# A minibinder against an actinomycete helix-turn-helix protein

## The starting design

The starting design was an 87-residue minibinder that set three helices against a helix-turn-helix protein from Actinomycetes. All structures and outcomes described here were computed, and none was measured in an experiment.

Target sequence: MPPKKLPDQRTRVRRLKTPEVSELTGIPQSTLRWWRHEDRGPESYVLEGSVVYDEDKVLAWVDAQKAASVRGGVR

Starting binder sequence: NHHHLTPAERAALVARLQRQMRREMAGFRRFRAEIARVERRYRRARPGSREARALQEFLDLNPPPTDEDEEAFMQWWQQQIQDAANQ

Predicted structure:
Amino acid sequence: MPPKKLPDQRTRVRRLKTPEVSELTGIPQSTLRWWRHEDRGPESYVLEGSVVYDEDKVLAWVDAQKAASVRGGVR
Amino acid sequence: NHHHLTPAERAALVARLQRQMRREMAGFRRFRAEIARVERRYRRARPGSREARALQEFLDLNPPPTDEDEEAFMQWWQQQIQDAANQ
């Protein structure tokens, strides 16, 4: 019997550092840092002096990029 | 445009990505230059001052890219363009 889990309200958001986001997305670390400086790219914030990303927000950002790029072309 | 790209559509996509890559490379190089200016100011700042702390915070969040980092950035863009050209 699996333990009872509450919806996203109690699910721990997996926090990723820039190298982990780079591994997840294939985007170079330096690109992610430069995009953050430009106030773009996946959502990020500073936690205890370090840049962190919430994994669900990174994946949502990737999905949004894919949706903007239609299959086989540009409309 | 909901199936295989025509040669004209593919060329337009590649050209757009090439323009985007040029803008991205120029911006990345400006970012490297900004970090270098911050490093110079940090070296001249009085240790422990408000200025030194602010500059250190910037550098902690923005480690200077290396030449290898810039090469990786360029190669990542070249791959995106190549993938588009092969569609």

The binder's first helix lay along the target helix bearing Ser30, Arg33, Trp34, Trp35 and His37, presenting Glu24, Gly27, Phe28, Phe31 and Glu34. From its second helix, Phe58 met target His37 and Leu61 reached Val46 on a target strand, while Pro63 in the following loop rested on target Arg33. The third helix placed Asp69 against target Ser30, Phe73 against target Thr31 and Trp34, and Trp76 against the target loop from Gly26 to Pro28.

Each variant was built on the best design so far, called the baseline, and compared with it. All substitutions were in the binder.

## The face around target Arg33, Trp34 and His37

The first variant carried Pro63→Lys, replacing the loop residue that packed on target Arg33. The change was predicted to be tolerated, with no gain, and the baseline was kept. Lys63 still lay against Arg33, although this brought like charges together. Binder Ala72 gained contact with target Pro28, while Phe31 lost Arg33 and Gly27 lost its backbone hydrogen bond to target Trp34. A flexible lysine may be able to pack through its hydrocarbon stem while limiting the repulsion.

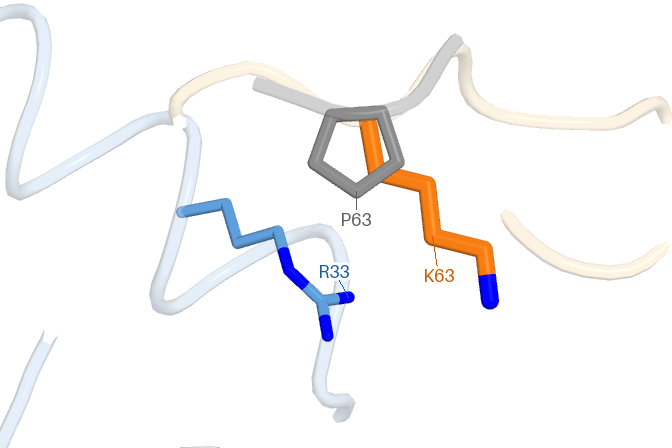
Pro63→Lys beside target Arg33, with the old side chain in gray, the new one in orange and the target in blue. Only one of the repeated predictions is pictured each time, with dashes for its possible hydrogen bonds; the text follows the consensus of the predictions, so the two can differ.

Phe28→Tyr/Phe31→His/Glu34→Asn altered the first helix, where Phe28 had packed on target Ser30 and Trp34, Phe31 had covered target Arg33, Trp34 and His37, and Glu34 had hydrogen-bonded to His37. This variant was predicted to bind worse and was set aside. Tyr28 kept its packing and added a hydrogen bond to Ser30, but His31 no longer reached Arg33 and Asn34 had no steady partner. Binder Phe58 and Leu61 also lost their contacts, and Trp76 its hydrogen bond, although Ala72 met target Pro28. The losses probably outweighed the gains, but no single substitution could be blamed.

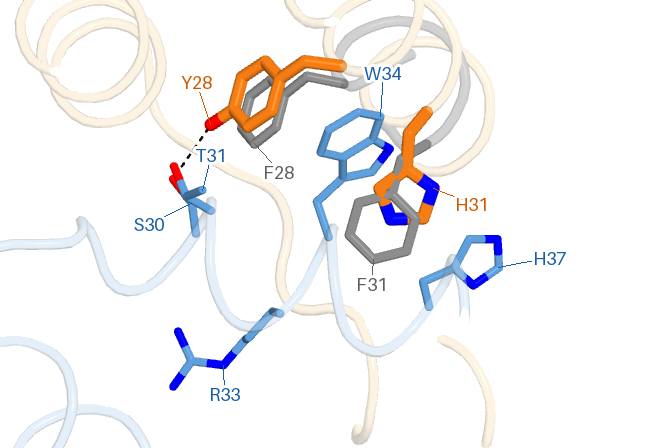
Phe28→Tyr and Phe31→His with target Ser30, Arg33, Trp34 and His37.

In Gly27→Asn/Phe28→Met/Phe31→Thr, both phenylalanines were replaced along with the glycine whose backbone bonded to target Trp34. The variant was expected to be a much weaker binder, and no reliable complex emerged. Removing two rings from around Trp34 plausibly stripped away much of the packing, though the added side chain at position 27 may also have mattered.

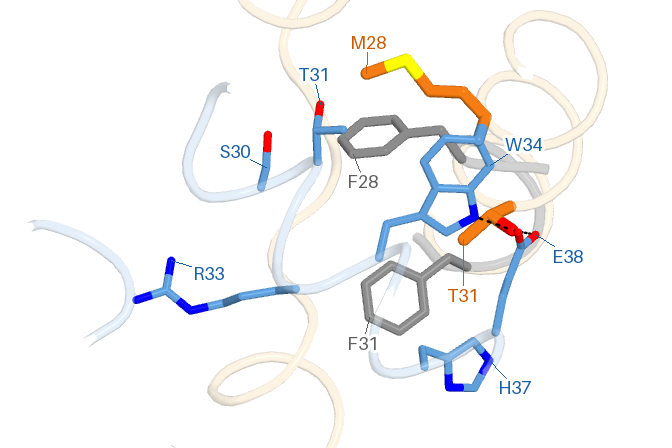
Phe28→Met and Phe31→Thr near target Ser30, Arg33, Trp34 and His37.

## The margins of the aromatic patch

Leu5→Met/Glu24→Tyr/Ala72→Ser combined changes at distant sites. Leu5 had no steady contact and Ala72 only grazed target Pro28, whereas Glu24 packed on target Trp34, hydrogen-bonded to Trp35 and formed a salt bridge with Arg40. The combination was predicted to be severely damaging, and the binder could not be placed with confidence. A bulky tyrosine might fit poorly beside the target tryptophans, but its effect was not separated from the others.

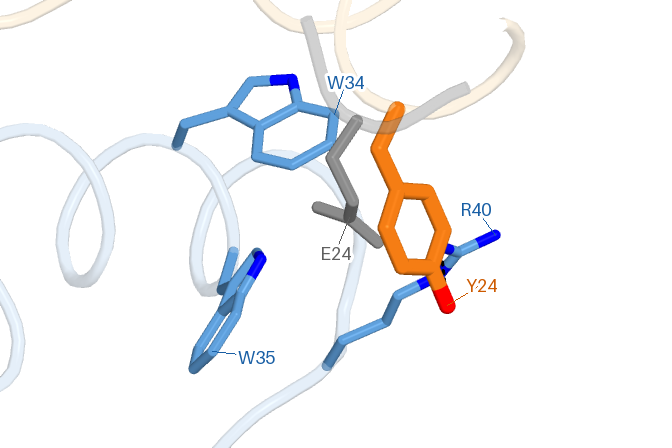
Glu24→Tyr near target Trp34, Trp35 and Arg40.

Phe31→Met/Leu61→Met/Trp76→Phe changed a residue in each helix. Phe31 had lain across target Arg33, Trp34 and His37, and Leu61 on target Val46. Trp76 had packed on target Ile27 and Pro28 and hydrogen-bonded to the backbone of target Gly26. The variant underperformed by a wide margin in silico, leaving no dependable pose from which to work out which substitution was responsible.

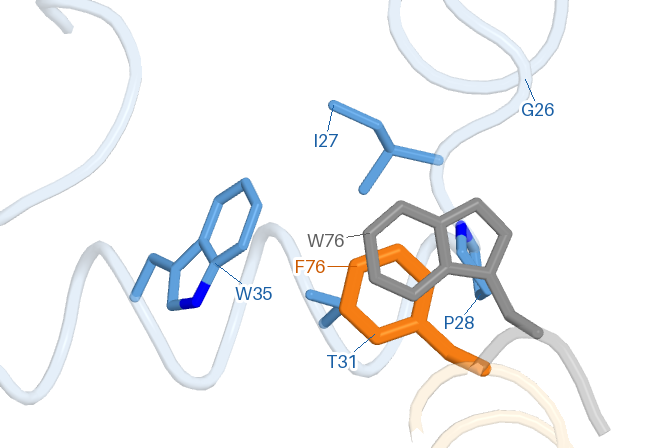
Trp76→Phe beside target Gly26, Ile27, Pro28, Thr31 and Trp35.

Phe31→Thr was then tested alone, exchanging the ring that spanned target Arg33, Trp34 and His37 for a short, branched side chain. Binding was predicted to be worse, and the binder's position became uncertain. Threonine probably cannot cover this broad surface, and it also favors helices less. A need for phenylalanine here would fit the other variants that replaced it with histidine, methionine or threonine.

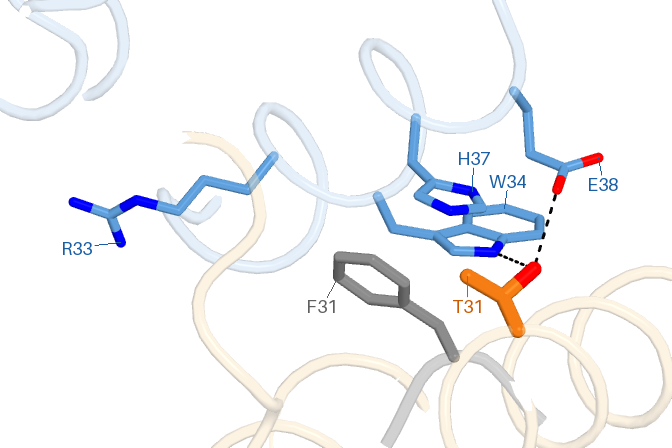
Phe31→Thr facing target Arg33, Trp34, His37 and Glu38.

## The third helix and target Pro28 to Thr31

Asp69→Tyr put a large aromatic residue where a small acid had packed on target Ser30. The modelled interface deteriorated, even though Tyr69 retained Ser30 and also reached target Gln29. The contacts did not explain this result. One possibility was that the negative charge had been useful near the target's arginine-bearing helix.

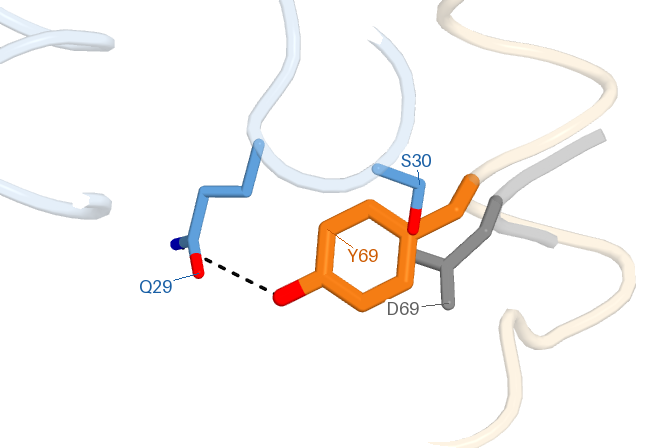
Asp69→Tyr beside target Gln29 and Ser30.

The next variant was Arg16→Lys/Glu24→Leu/Phe73→Tyr. Arg16 had no stable partner, Glu24 engaged target Trp34, Trp35 and Arg40, and Phe73 packed on target Thr31 and Trp34. It was predicted to bind far worse and yielded no trustworthy pose. The hydroxyl of Tyr73 might have crowded a close-fitting site, but the accompanying substitutions left the cause open.

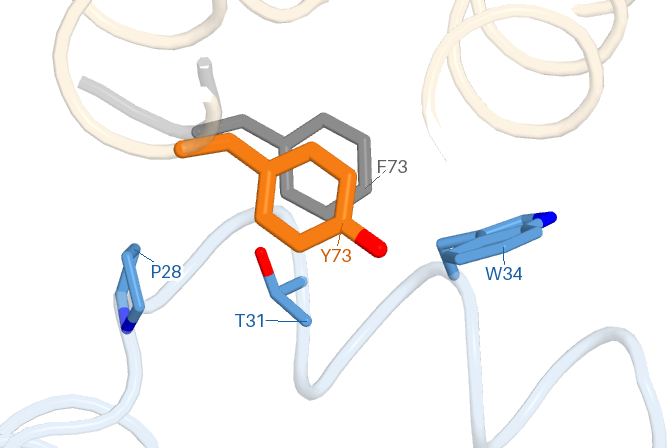
Phe73→Tyr near target Pro28, Thr31 and Trp34.

Ala72→Val enlarged a side chain that only brushed target Pro28. Predicted binding was essentially unchanged, so the substitution was not retained. Val72 did pack on the proline ring, but this small nonpolar contact apparently added little.

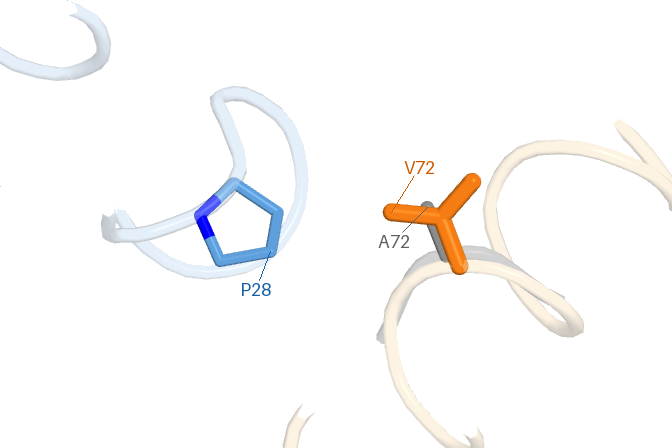
Ala72→Val beside target Pro28.

## The binder's N-terminal region and the target's tail

Arg16→Tyr replaced a first-helix residue that had no lasting contact with the target. The variant performed on a par with the baseline in silico. Tyr16 just grazed Val74 in the target's tail, and binder Gly27 lost its hydrogen bond to target Trp34. So light a contact was probably too marginal to matter.

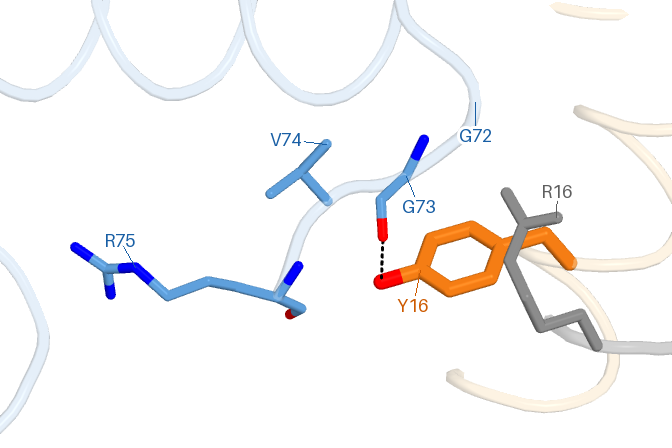
Arg16→Tyr near target Gly72, Gly73, Val74 and Arg75.

Leu5→Gln made an uncontacted loop position polar. This was predicted to be tolerated without benefit, and the baseline stayed the same. Gln5 likewise found no steady partner, as would suit a position outside the interface. Binder Leu61 lost its packing on target Val46 at no evident cost.

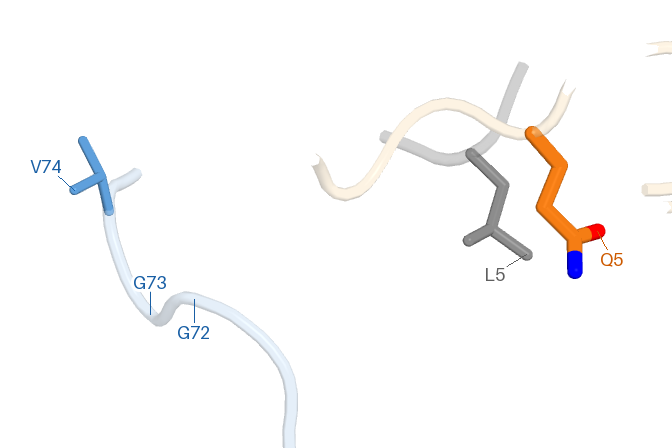
Leu5→Gln near target Gly72, Gly73 and Val74.

## The first two helices and their adjoining loops

Phe28→Ser/Phe58→Ile/Asn62→Arg removed the rings that packed on target Ser30 and Trp34 (Phe28) and on target His37 (Phe58). It also replaced an asparagine that lightly touched target Arg33 and His37. A much weaker binder was expected, and no convincing docked arrangement was found. Lost aromatic packing and a new positive charge near Arg33 were both plausible causes.

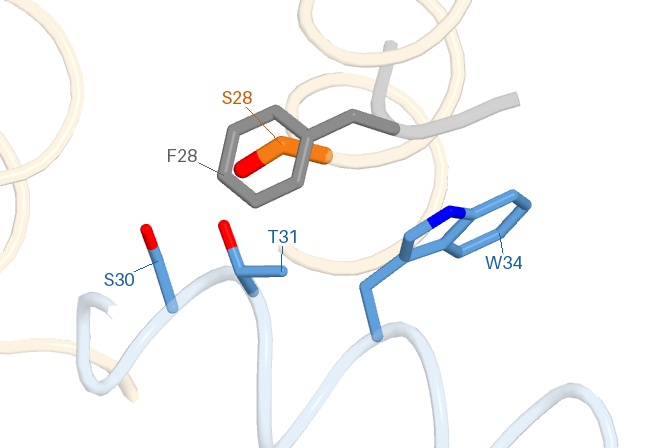
Phe28→Ser near target Ser30, Thr31 and Trp34.

Pro47→Arg changed a loop residue that did not engage the target. The modelled interface neither improved nor deteriorated appreciably, and the proline was kept. Arg47 made no steady contact, although binder Leu61 gained packing on target Ser50. The position was presumably too remote to have much influence.

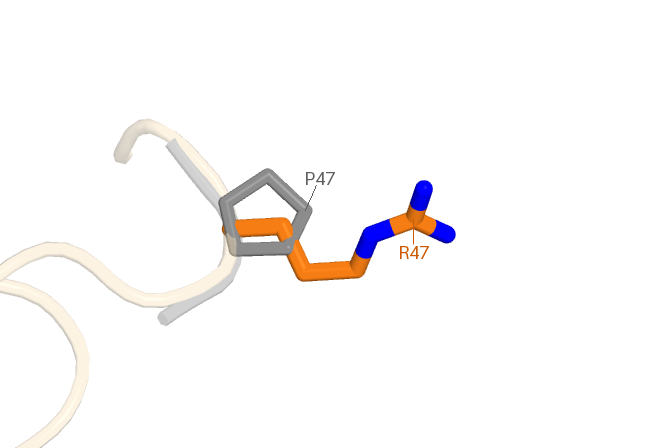
Pro47→Arg, with no target residue close enough to be drawn.

Glu24→Met put an uncharged side chain in place of the acid that contacted target Trp34, Trp35 and Arg40. The variant was predicted to bind about as well as the baseline and was not adopted. Met24 still packed on Trp34 but formed neither the hydrogen bond nor the salt bridge, while binder Ala72 gained target Pro28. Those polar bonds therefore seemed dispensable, and their loss alone was unlikely to explain the earlier variants carrying tyrosine or leucine here.

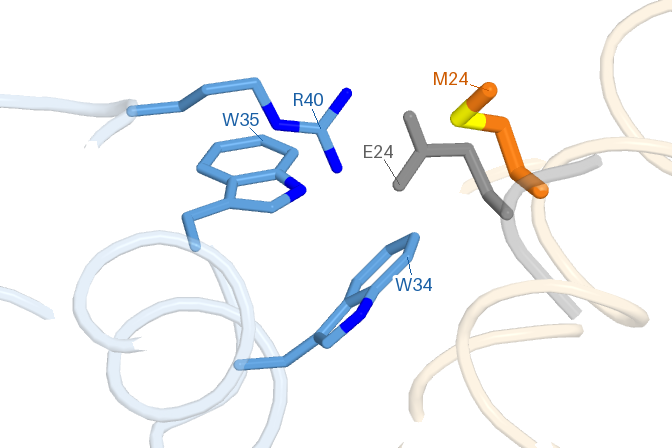
Glu24→Met with target Trp34, Trp35 and Arg40.

Gly27→His/Phe58→Trp/Asp69→Glu enlarged the residues that had contacted target Trp34, His37 and Ser30, respectively. The set was predicted to be damaging, and the model did not settle on a credible pose. Crowding was a reasonable inference, though it could not be assigned to one site.

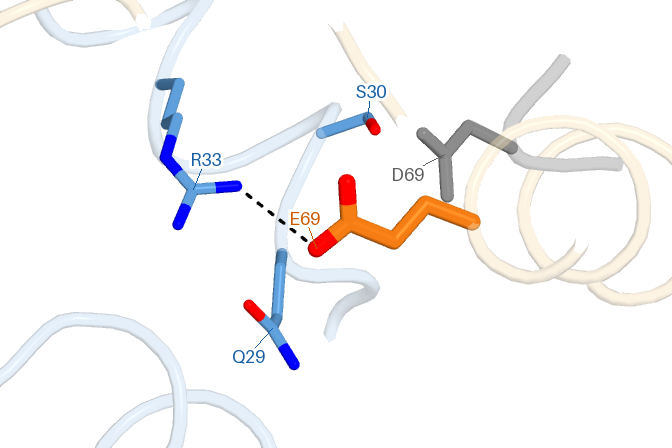
Asp69→Glu near target Gln29, Ser30 and Arg33.

## The target surface from Gly26 to Trp35

In Ala26→Pro/Glu57→Arg/Trp76→Phe, the first two positions had no steady target contact. Trp76 had packed on target Ile27 and Pro28 and bonded to the backbone of target Gly26. This variant greatly outperformed the baseline in silico and replaced it, with all three substitutions carried forward. Phe76 gave up the hydrogen bond but packed on Gly26, Ile27 and Pro28. Binder Ala72 gained Pro28, and Phe31 lost target Arg33.

The smaller ring may have seated better on this nonpolar loop. However, Pro26 and Arg57, which made no steady contacts, could have acted through the binder's shape or charge. Phe76 had also appeared in a variant predicted to bind far worse, so it could not take the credit alone.

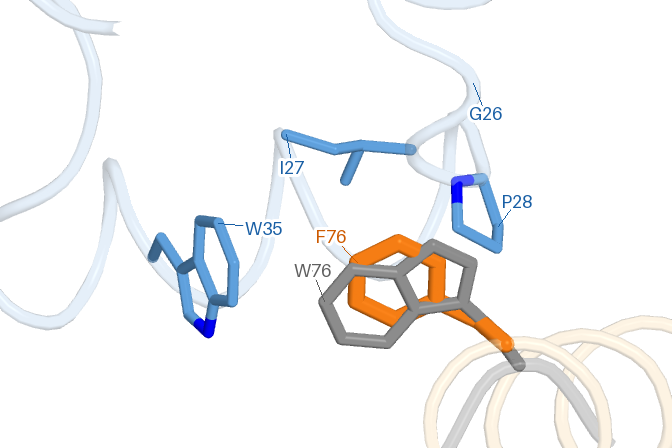
Trp76→Phe against target Gly26, Ile27, Pro28 and Trp35.

On this new baseline, Phe73→His changed the ring that packed on target Thr31 and Trp34. The substitution was predicted to be advantageous and was also carried forward. His73 preserved that packing and added a hydrogen bond to Thr31. Binder Phe31 regained target Arg33, and Trp77 came to rest on target Trp35. A compact, polar ring probably suited the site because it could pair with the threonine without the extra length of tyrosine.

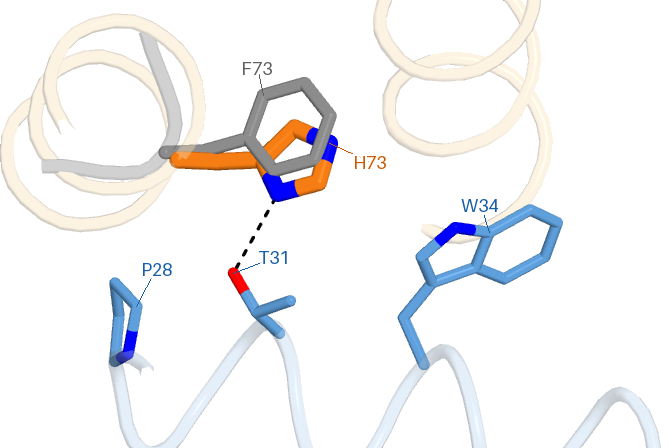
Phe73→His with target Pro28, Thr31 and Trp34.

Asp69→Ser shortened and neutralized the residue packed on target Ser30. The variant was predicted to bind much worse than the His73 baseline, which was retained. Binder Ser69 scarcely reached Ser30, and Trp77 lost target Trp35, although Leu61 gained target Val51. Taken with the tyrosine variant and the combination containing glutamate, this suggested that both the size and the charge of aspartate suited the position.

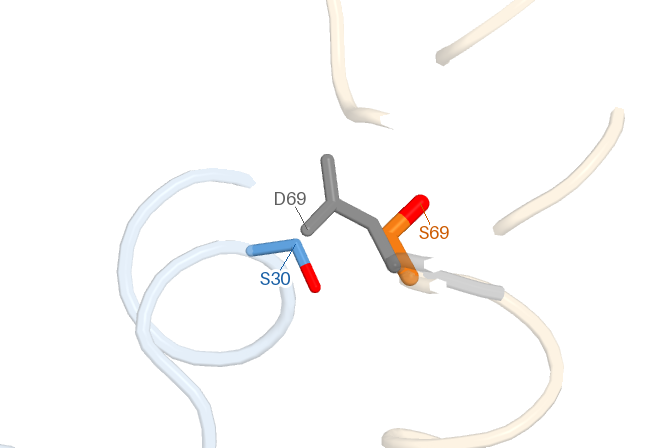
Asp69→Ser beside target Ser30.

## The final design and the target's preferences

The best design carried Ala26→Pro/Glu57→Arg/Phe73→His/Trp76→Phe. It was expected to be a much stronger binder than the starting design, and its interface was modelled with confidence. In this complex, Phe76 also reached target Trp35, and Arg16 packed on target Ser69.

Final binder sequence: NHHHLTPAERAALVARLQRQMRREMPGFRRFRAEIARVERRYRRARPGSREARALQRFLDLNPPPTDEDEEAHMQFWQQQIQDAANQ

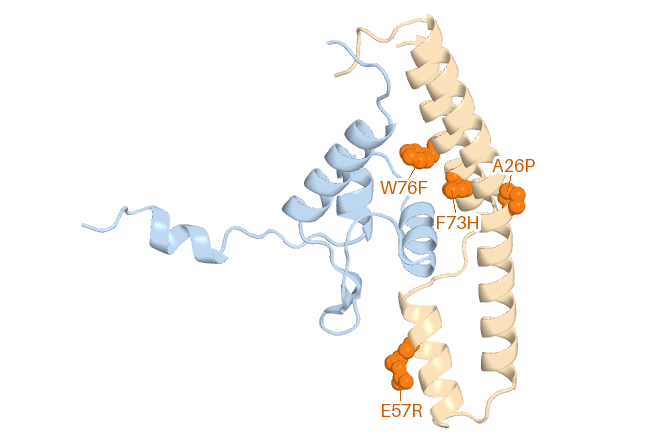
The final complex, with the target in pale blue, the binder in pale orange and the side chains that differ from the start as orange spheres.

The predictions favored a binder that surrounds target Trp34 and its neighbors with rings. The clearest evidence was for phenylalanine at binder position 31, spanning target Arg33, Trp34 and His37, and for histidine at 73, packing on and hydrogen-bonding to target Thr31. Aspartate at 69, against target Ser30, was also preferred to the alternatives tried. Phenylalanines at 28 and 58 appeared worth keeping, although they were only ever changed in combinations. Phenylalanine at 76, over the target loop from Gly26 to Pro28, was favored in the company of Pro26 and Arg57.

Binder positions 5, 16, 24, 47, 63 and 72 each accepted a single substitution with no clear predicted gain or loss. The predictions argued against replacing the central rings with small side chains, against changing Asp69 and, less directly, against adding bulk at Gly27. They also showed that an added contact did not by itself make a better design.